Mutating a minibinder against a Sphingobacterium GIN domain protein

The target was the auto-transporter adhesin head GIN domain-containing protein from Sphingobacterium.

Target sequence, possibly one domain of the protein: MKLLATLLVCAVLQSCHVNNLRKKDQHALYINTIVPARTFLEISTEDSGTFSVDAINKSSDNIVLTTETSEVMMKKNNTYSLTIGEKKNLRIKNISGQEIGIKLKVYNHSSKVIQQLNKL

Starting 75-residue minibinder: DPFVLELSASNGSLEIVEREVSPDGAEVRLRVTGDSARFRFSARPPDDDSFPLRQDAEPSGDAEVVIRYPPPPSS

Computed backbone of the complex, before any changes:
């Protein structure tokens, strides 16, 4: 019972900190999006500045994260954290024949987030 | 306007701040208001059902979201 009570207190404190942090970090953008079959979603910012992304593939294995220097095949439910440099972008490619769901958190950006959808 | 937009929101509001259409493509700018808002939108060209973007978003405060589309294929 002590362990459960300790976990409850920690959870409450973490919830309060998360709420306060969300107000301070009002530039974070949390997204659940559907990427259509054989398209890619490109993430950038208006000032072409640096930003960070946490991404989770909610669907099949057929999502590829592409930056200028790397490609990563996303496994289902794994979290992938990337930092995108100045004048760069992130491409989220759905190479499959069906739509795929993905979760994103975009943060550490200094300008508005741009999402551009393109066909492959 | 060449785009079909479907918008809904709960515990907040979603408004179109700007739409821009040019030969080089289209841009939609949306403003989201509300700390705990959840909103859904779907955007697609009217003549291309293979190209919708569907999204549920939970911004961590007031935010703007920019969506861009390439130009439609040449006719």
């Amino acid at each position: 019972m002590k362990l459960l009570a300790t976990l409850l207190v920690c959870a409450v404190l973490q919830s309060c900190h998360v709420n306060n942090l969300r107000k301070k970090d009002q530039h974070a953008l949390y997204i659940n999006t559907i990427v259509p079959a054989r398209t890619f979603l490109e993430i950038s910012t208006e000032d072409s500045g640096t930003f960070s992304v946490d991404a989770i593939n909610k669907s099949s294995d057929n999502i590829v994260l592409t930056t200028e220097t790397s490609e990563v095949m996303m496994k289902k439910n794994n979290t992938y954290s990337l930092t995108i440099g100045e004048k760069k972008n992130l491409r989220i490619k759905n190479i499959s024949g069906q739509e795929i769901g993905i979760k994103l958190k975009v943060y550490n950006h200094s300008s508005k987030v741009i999402q551009q959808l393109n066909k492959l | 306007d060449p785009f079909v937009l479907e918008l809904s929101a709960s515990n907040g509001s979603l408004e179109i701040v700007e739409r821009e259409v040019s030969p080089d493509g289209a841009e939609v700018r949306l403003r989201v208001t509300g700390d705990s808002a959840r909103f859904r939108f779907s955007a697609r060209p009217p003549d291309d059902d293979s190209f919708p973007l569907r999204q549920d978003a939970e911004p961590s405060g007031d935010a703007e979201v920019v969506i861009r589309y390439p130009p439609p294929p040449s006719s």

All structures and binding effects here were predicted from computer models, not measured.

The first variant, R54→M in binder strand 5, was predicted to compromise affinity relative to the starting baseline. The arginine had formed a salt bridge with target E99, packed against I34 and hydrogen-bonded to the backbone of T33 and I34. The variant could not be placed reliably, but methionine is uncharged, so losing the salt bridge was a likely cause.

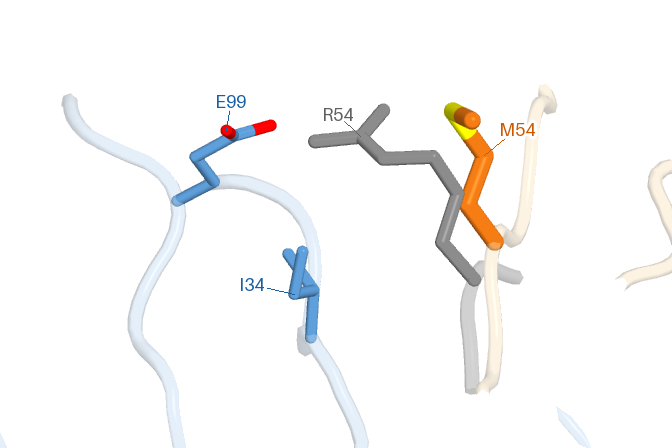
R54→M near target I34 and E99, with the old side chain gray, the new one orange and target residues blue. Dashes in these pictures mark polar contacts in a single prediction; the text counts only contacts that most of the models share.

I67→N, in strand 6, left the binder's modelled hold looser than the baseline's. Isoleucine had rested against target Q115. No dependable pose emerged, though asparagine offers less nonpolar surface and generally suits a strand less well.

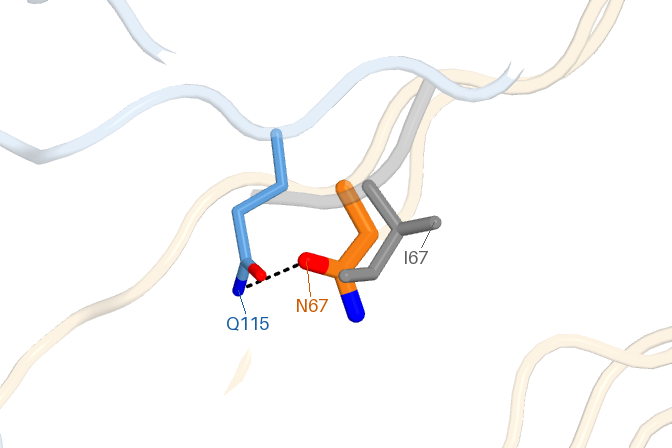
I67→N beside target Q115.

Predicted binding after Q55→T, in strand 5, was worse than the baseline's. Glutamine had packed against target I31 and T33 and hydrogen-bonded to T33 and Q115, linking two target strands. The new contacts were uncertain, but threonine was probably too short to span that gap.

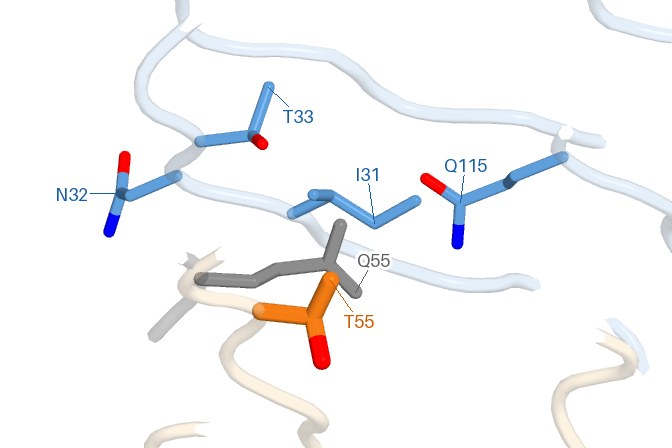
Q55→T laid onto the earlier pose, with target I31, N32, T33 and Q115.

For A57→F, also in strand 5, computed affinity was essentially unaltered. Alanine had only grazed target Y30, whereas phenylalanine lay against L29 and I31. Elsewhere, binder P70 gained packing with target L117 and binder I67 lost its packing with target Q115, so the changes may have cancelled out. The starting design remained the baseline.

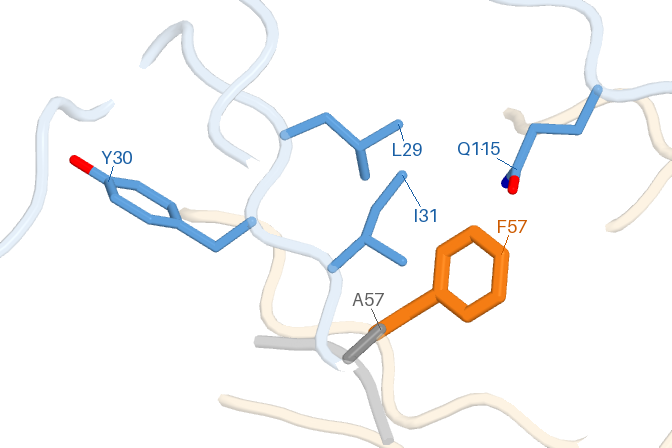
A57→F with target L29, Y30, I31 and Q115.

The variant combining Q55→N and E58→D was expected to bind more weakly than the baseline, and its placement was unclear. Both mutations shortened a strand 5 side chain by one carbon. Binder E58 had paired with target Y30 through its backbone, which aspartate could also do, so lost reach from position 55 to target T33 and Q115 seemed the likelier cause, though neither mutation was tested alone.

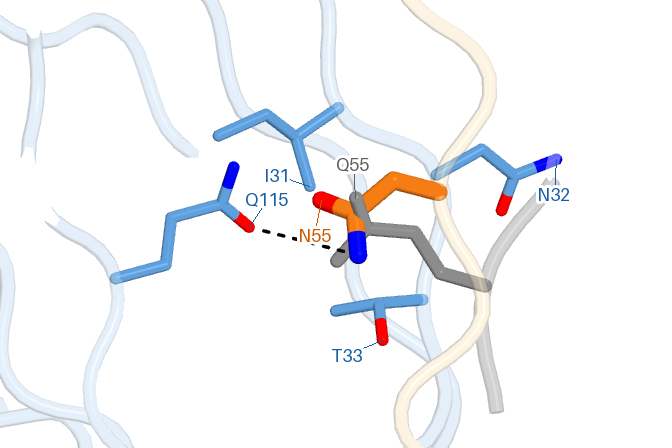
Q55→N with target I31, N32, T33 and Q115.

Together, E58→M and V66→A lowered predicted affinity and gave no trustworthy pose. Binder V66, in strand 6, had made backbone hydrogen bonds with target V113 and Q115 while packing against I114. Alanine would cover less of that isoleucine, but removing the charge at binder position 58 could also have mattered.

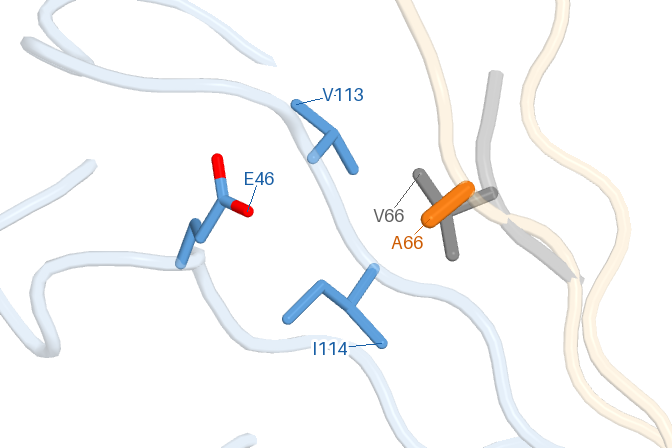
V66→A with target E46, V113 and I114.

A63→Q, in strand 6, left the modelled hold tighter and became the new baseline. Alanine had made no consistent target contact. Glutamine packed against target H27 and hydrogen-bonded to H109 and the A28 backbone, suggesting that a long polar side chain suited these loops. Binder S60 gave up its own bond to target A28, while binder P70 gained packing with target N118.

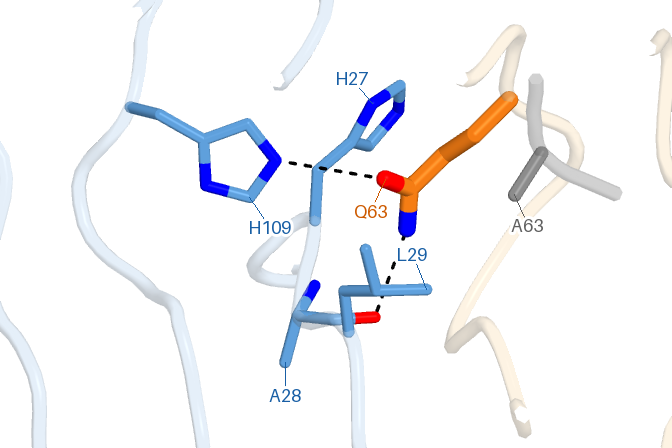
A63→Q with target H27, A28, L29 and H109.

Predicted binding after G61→D and V65→L was better than the baseline's, and both were carried forward. The loop glycine had lacked a steady partner, whereas aspartate packed against target H27 and hydrogen-bonded to it. In strand 6, leucine sat against target L29 as valine had. Binder S60 gained bonds to the target backbone at H27 and A28, and binder P70 lost its packing with target N118. The added hydrogen bonds plausibly helped, but the credit could not be divided between the mutations.

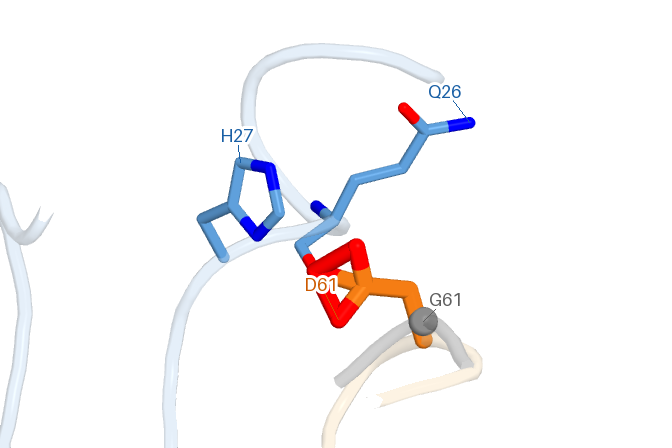
G61→D with target Q26 and H27.

For R54→P with P70→F, computed affinity was severely compromised, and no reliable complex emerged. The loop residue P70 had only brushed target L117 and N118, while binder R54 had paired with the target's I34 backbone and E99 charge. Proline has neither a charge nor a backbone NH, which made position 54 the stronger suspect.

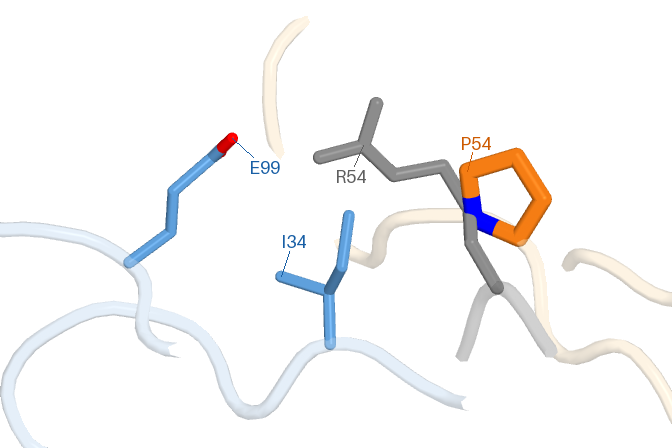
R54→P with target I34 and E99.

The variant with D56→P and R68→K was expected to bind far more weakly than the baseline. Binder D56 had paired backbones with target N32. Binder R68 had done so with target Q115 and L117 while packing against I114 and Q116. With the new geometry unresolved, proline disrupting strand 5 was a reasonable guess, although lysine might also have packed less well.

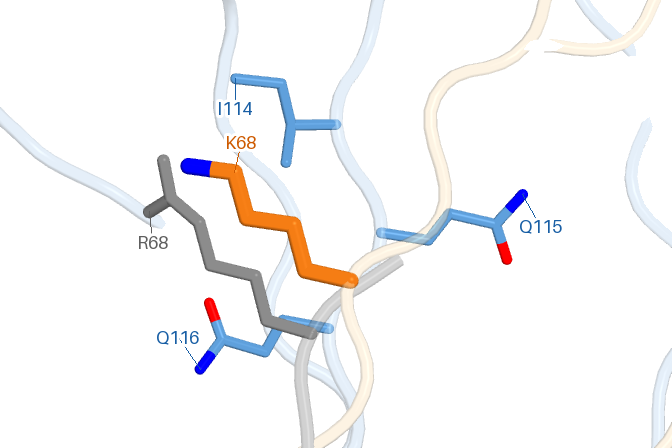
R68→K with target I114, Q115 and Q116.

A57→Y and Q63→Y together sharply reduced predicted affinity and left the pose uncertain. Binder A57 had hardly met target L29 and Y30, whereas binder Q63 had hydrogen-bonded to target A28 and H109. A ring had been tolerated at 57 on an earlier baseline, so losing the glutamine may have been the greater problem.

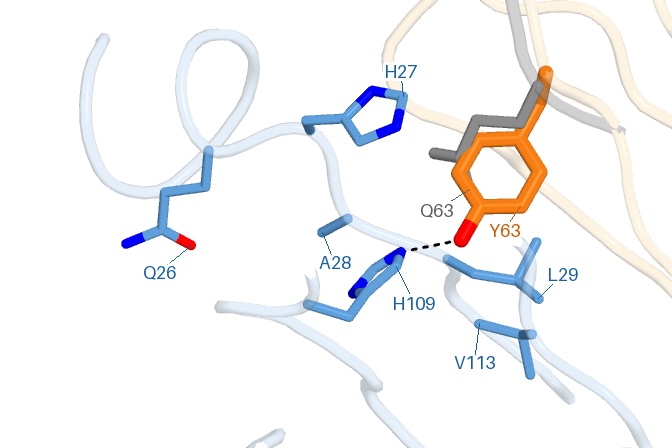
Q63→Y with target Q26, H27, A28, L29, H109 and V113.

R44→Y with A57→P left the modelled hold far looser, with no credible placement. Binder R44, in strand 4, had no lasting target contact and A57 had very little, so direct contacts did not explain this. Proline may have distorted strand 5 between D56 and E58, both of which had paired with the target backbone.

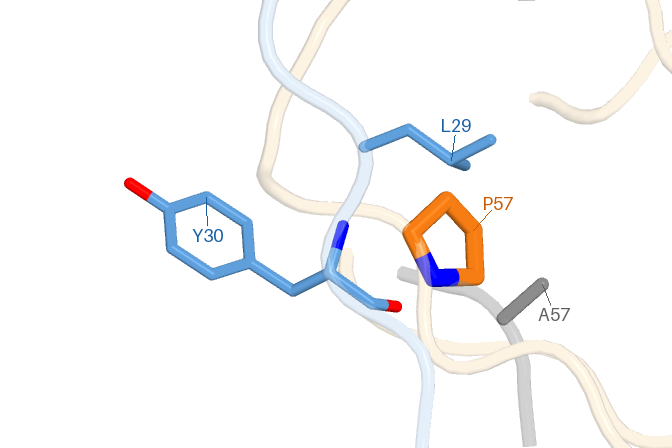
A57→P laid onto the earlier pose, with target L29 and Y30.

Predicted binding after F51→T and I67→K was far worse than the baseline's. The loop phenylalanine had packed against target T39, L117, N118 and K119, and the isoleucine against Q115. The new contacts could not be established, but shrinking the ring to threonine and putting a charge at a packing position could each have hurt.

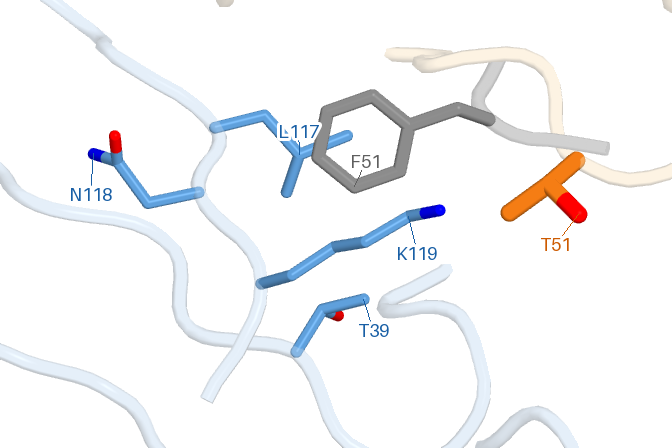
F51→T laid onto the earlier pose, with target T39, L117, N118 and K119.

For P52→I with P59→A, computed affinity was greatly improved, and the pair entered the baseline. Neither position, in a loop and strand 5 respectively, more than grazed the target before or after. The gains lay between them, where binder L53 packed against target L41, binder A57 met target I31, and binder E58 formed a salt bridge with target K24. Binder S60 lost its packing with target A28. Removing one or both prolines perhaps let strand 5 settle more closely along the target.

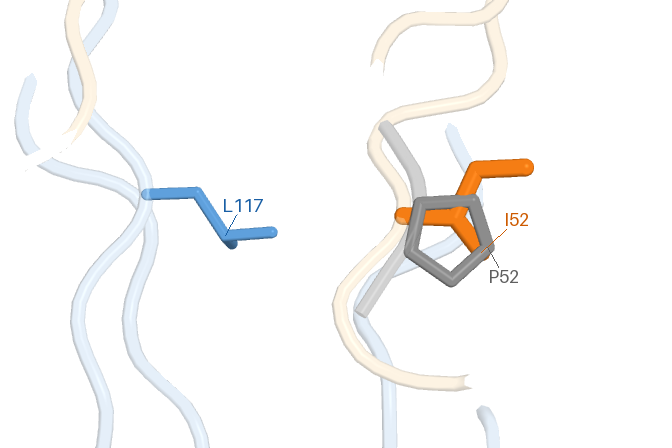
P52→I beside target L117.

The variant with P70→F and P72→I, both in the binder's tail, was expected to bind more weakly than the new baseline. F70 gained a backbone hydrogen bond with target L117, position 72 still had no steady contact, and binder V66 gained packing with target K112. However, binder E58 lost its salt bridge to target K24, and binder S60 its bond to target D25. Those distant losses may have outweighed the gains.

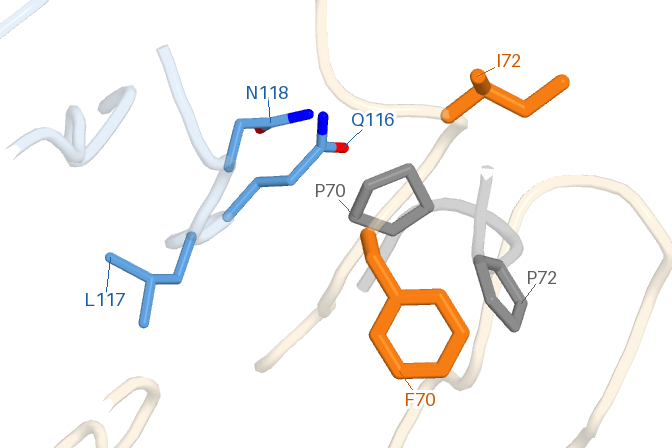
P70→F and P72→I with target Q116, L117 and N118.

R54→P combined with Y69→V strongly compromised predicted affinity. P54 kept the contacts with target T33 and I34 but not the E99 salt bridge. In strand 6, valine scarcely reached target L117, where tyrosine had packed. Binder L53 picked up that leucine, but binder A57, E58 and Q63 lost contacts with target I31, K24 and L29, respectively.

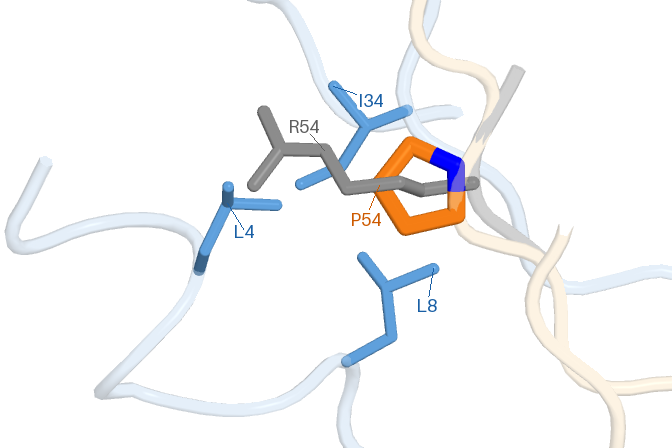
R54→P, with the old binder laid onto the new pose, and target L4, L8 and I34.

R54→P alone left the modelled hold far looser, so it needed no second mutation to do large damage. The salt bridge to target E99 disappeared, and this time so did the backbone pairing with I34. Every replacement tried here removed the positive charge, and proline probably added strain in the strand.

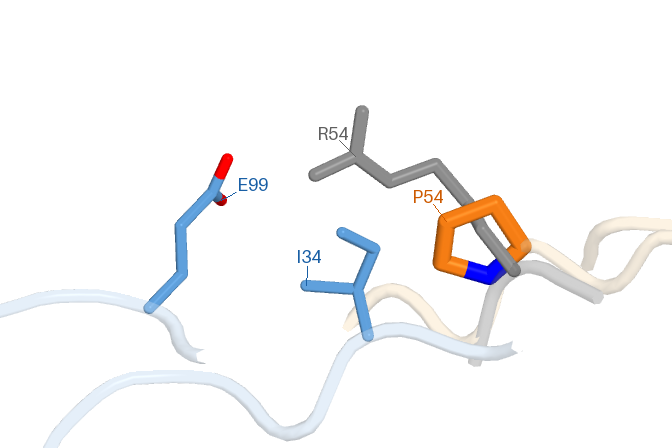
R54→P beside target I34 and E99.

Predicted binding after S60→A and Y69→V was worse than the baseline's. The loop serine had hydrogen-bonded to the target backbone from D25 through A28, whereas alanine, lacking a hydroxyl, only skimmed Q26 and A28. V69 lost contact with target L117, binder F51 lost its packing with target T39 and L117, and binder D48 lost its salt bridge to target K119. New contacts from binder Q63 and P70 apparently did not compensate, and either mutation could have been responsible.

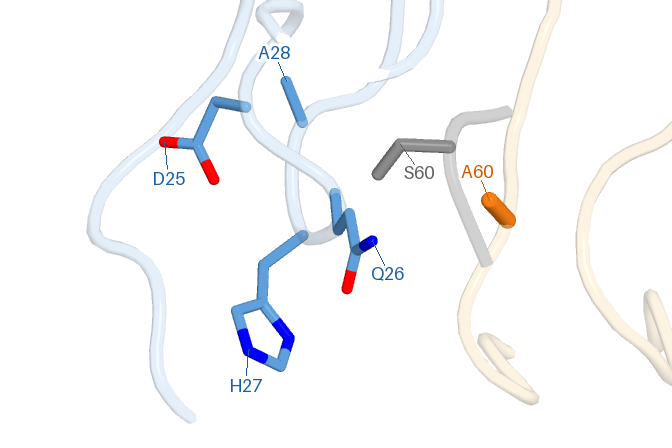
S60→A with target D25, Q26, H27 and A28.

The best design overall carried P52→I, P59→A, G61→D, A63→Q and V65→L. It was predicted to bind far better than the starting design, with a confidently modelled interface.

Final sequence: DPFVLELSASNGSLEIVEREVSPDGAEVRLRVTGDSARFRFSARPPDDDSFILRQDAEASDDQELVIRYPPPPSS

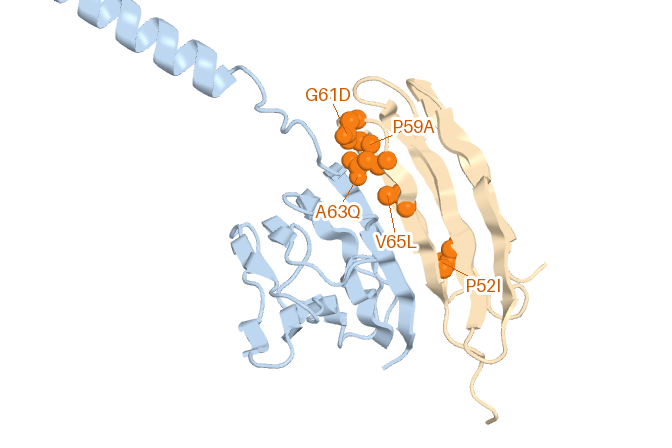
The whole final complex, with the target pale blue, the binder pale orange and side chains that differ from the start as orange spheres.

The predictions favored a binder that paired strand 5 with target Y30 to I34 and strand 6 with target V113 to L117. Along those strands they preferred arginine at 54 for target E99, a full-length glutamine at 55 for target T33 and Q115, and nonpolar isoleucine at 67. Facing the target loops around H27 and H109, they favored hydrogen-bonding side chains, most clearly glutamine at 63. Paired mutations gave less direct support for serine at 60, aspartate at 61, aliphatic residues at 65 and 66, and aromatic rings at 51 and 69 around target L117.

They disfavored removing the charge at 54, shortening 55, and every variant with proline at 54, 56 or 57. Replacing the prolines at 52 and 59 together brought the largest predicted gain, but that benefit did not extend to the replacements tried at 70 and 72.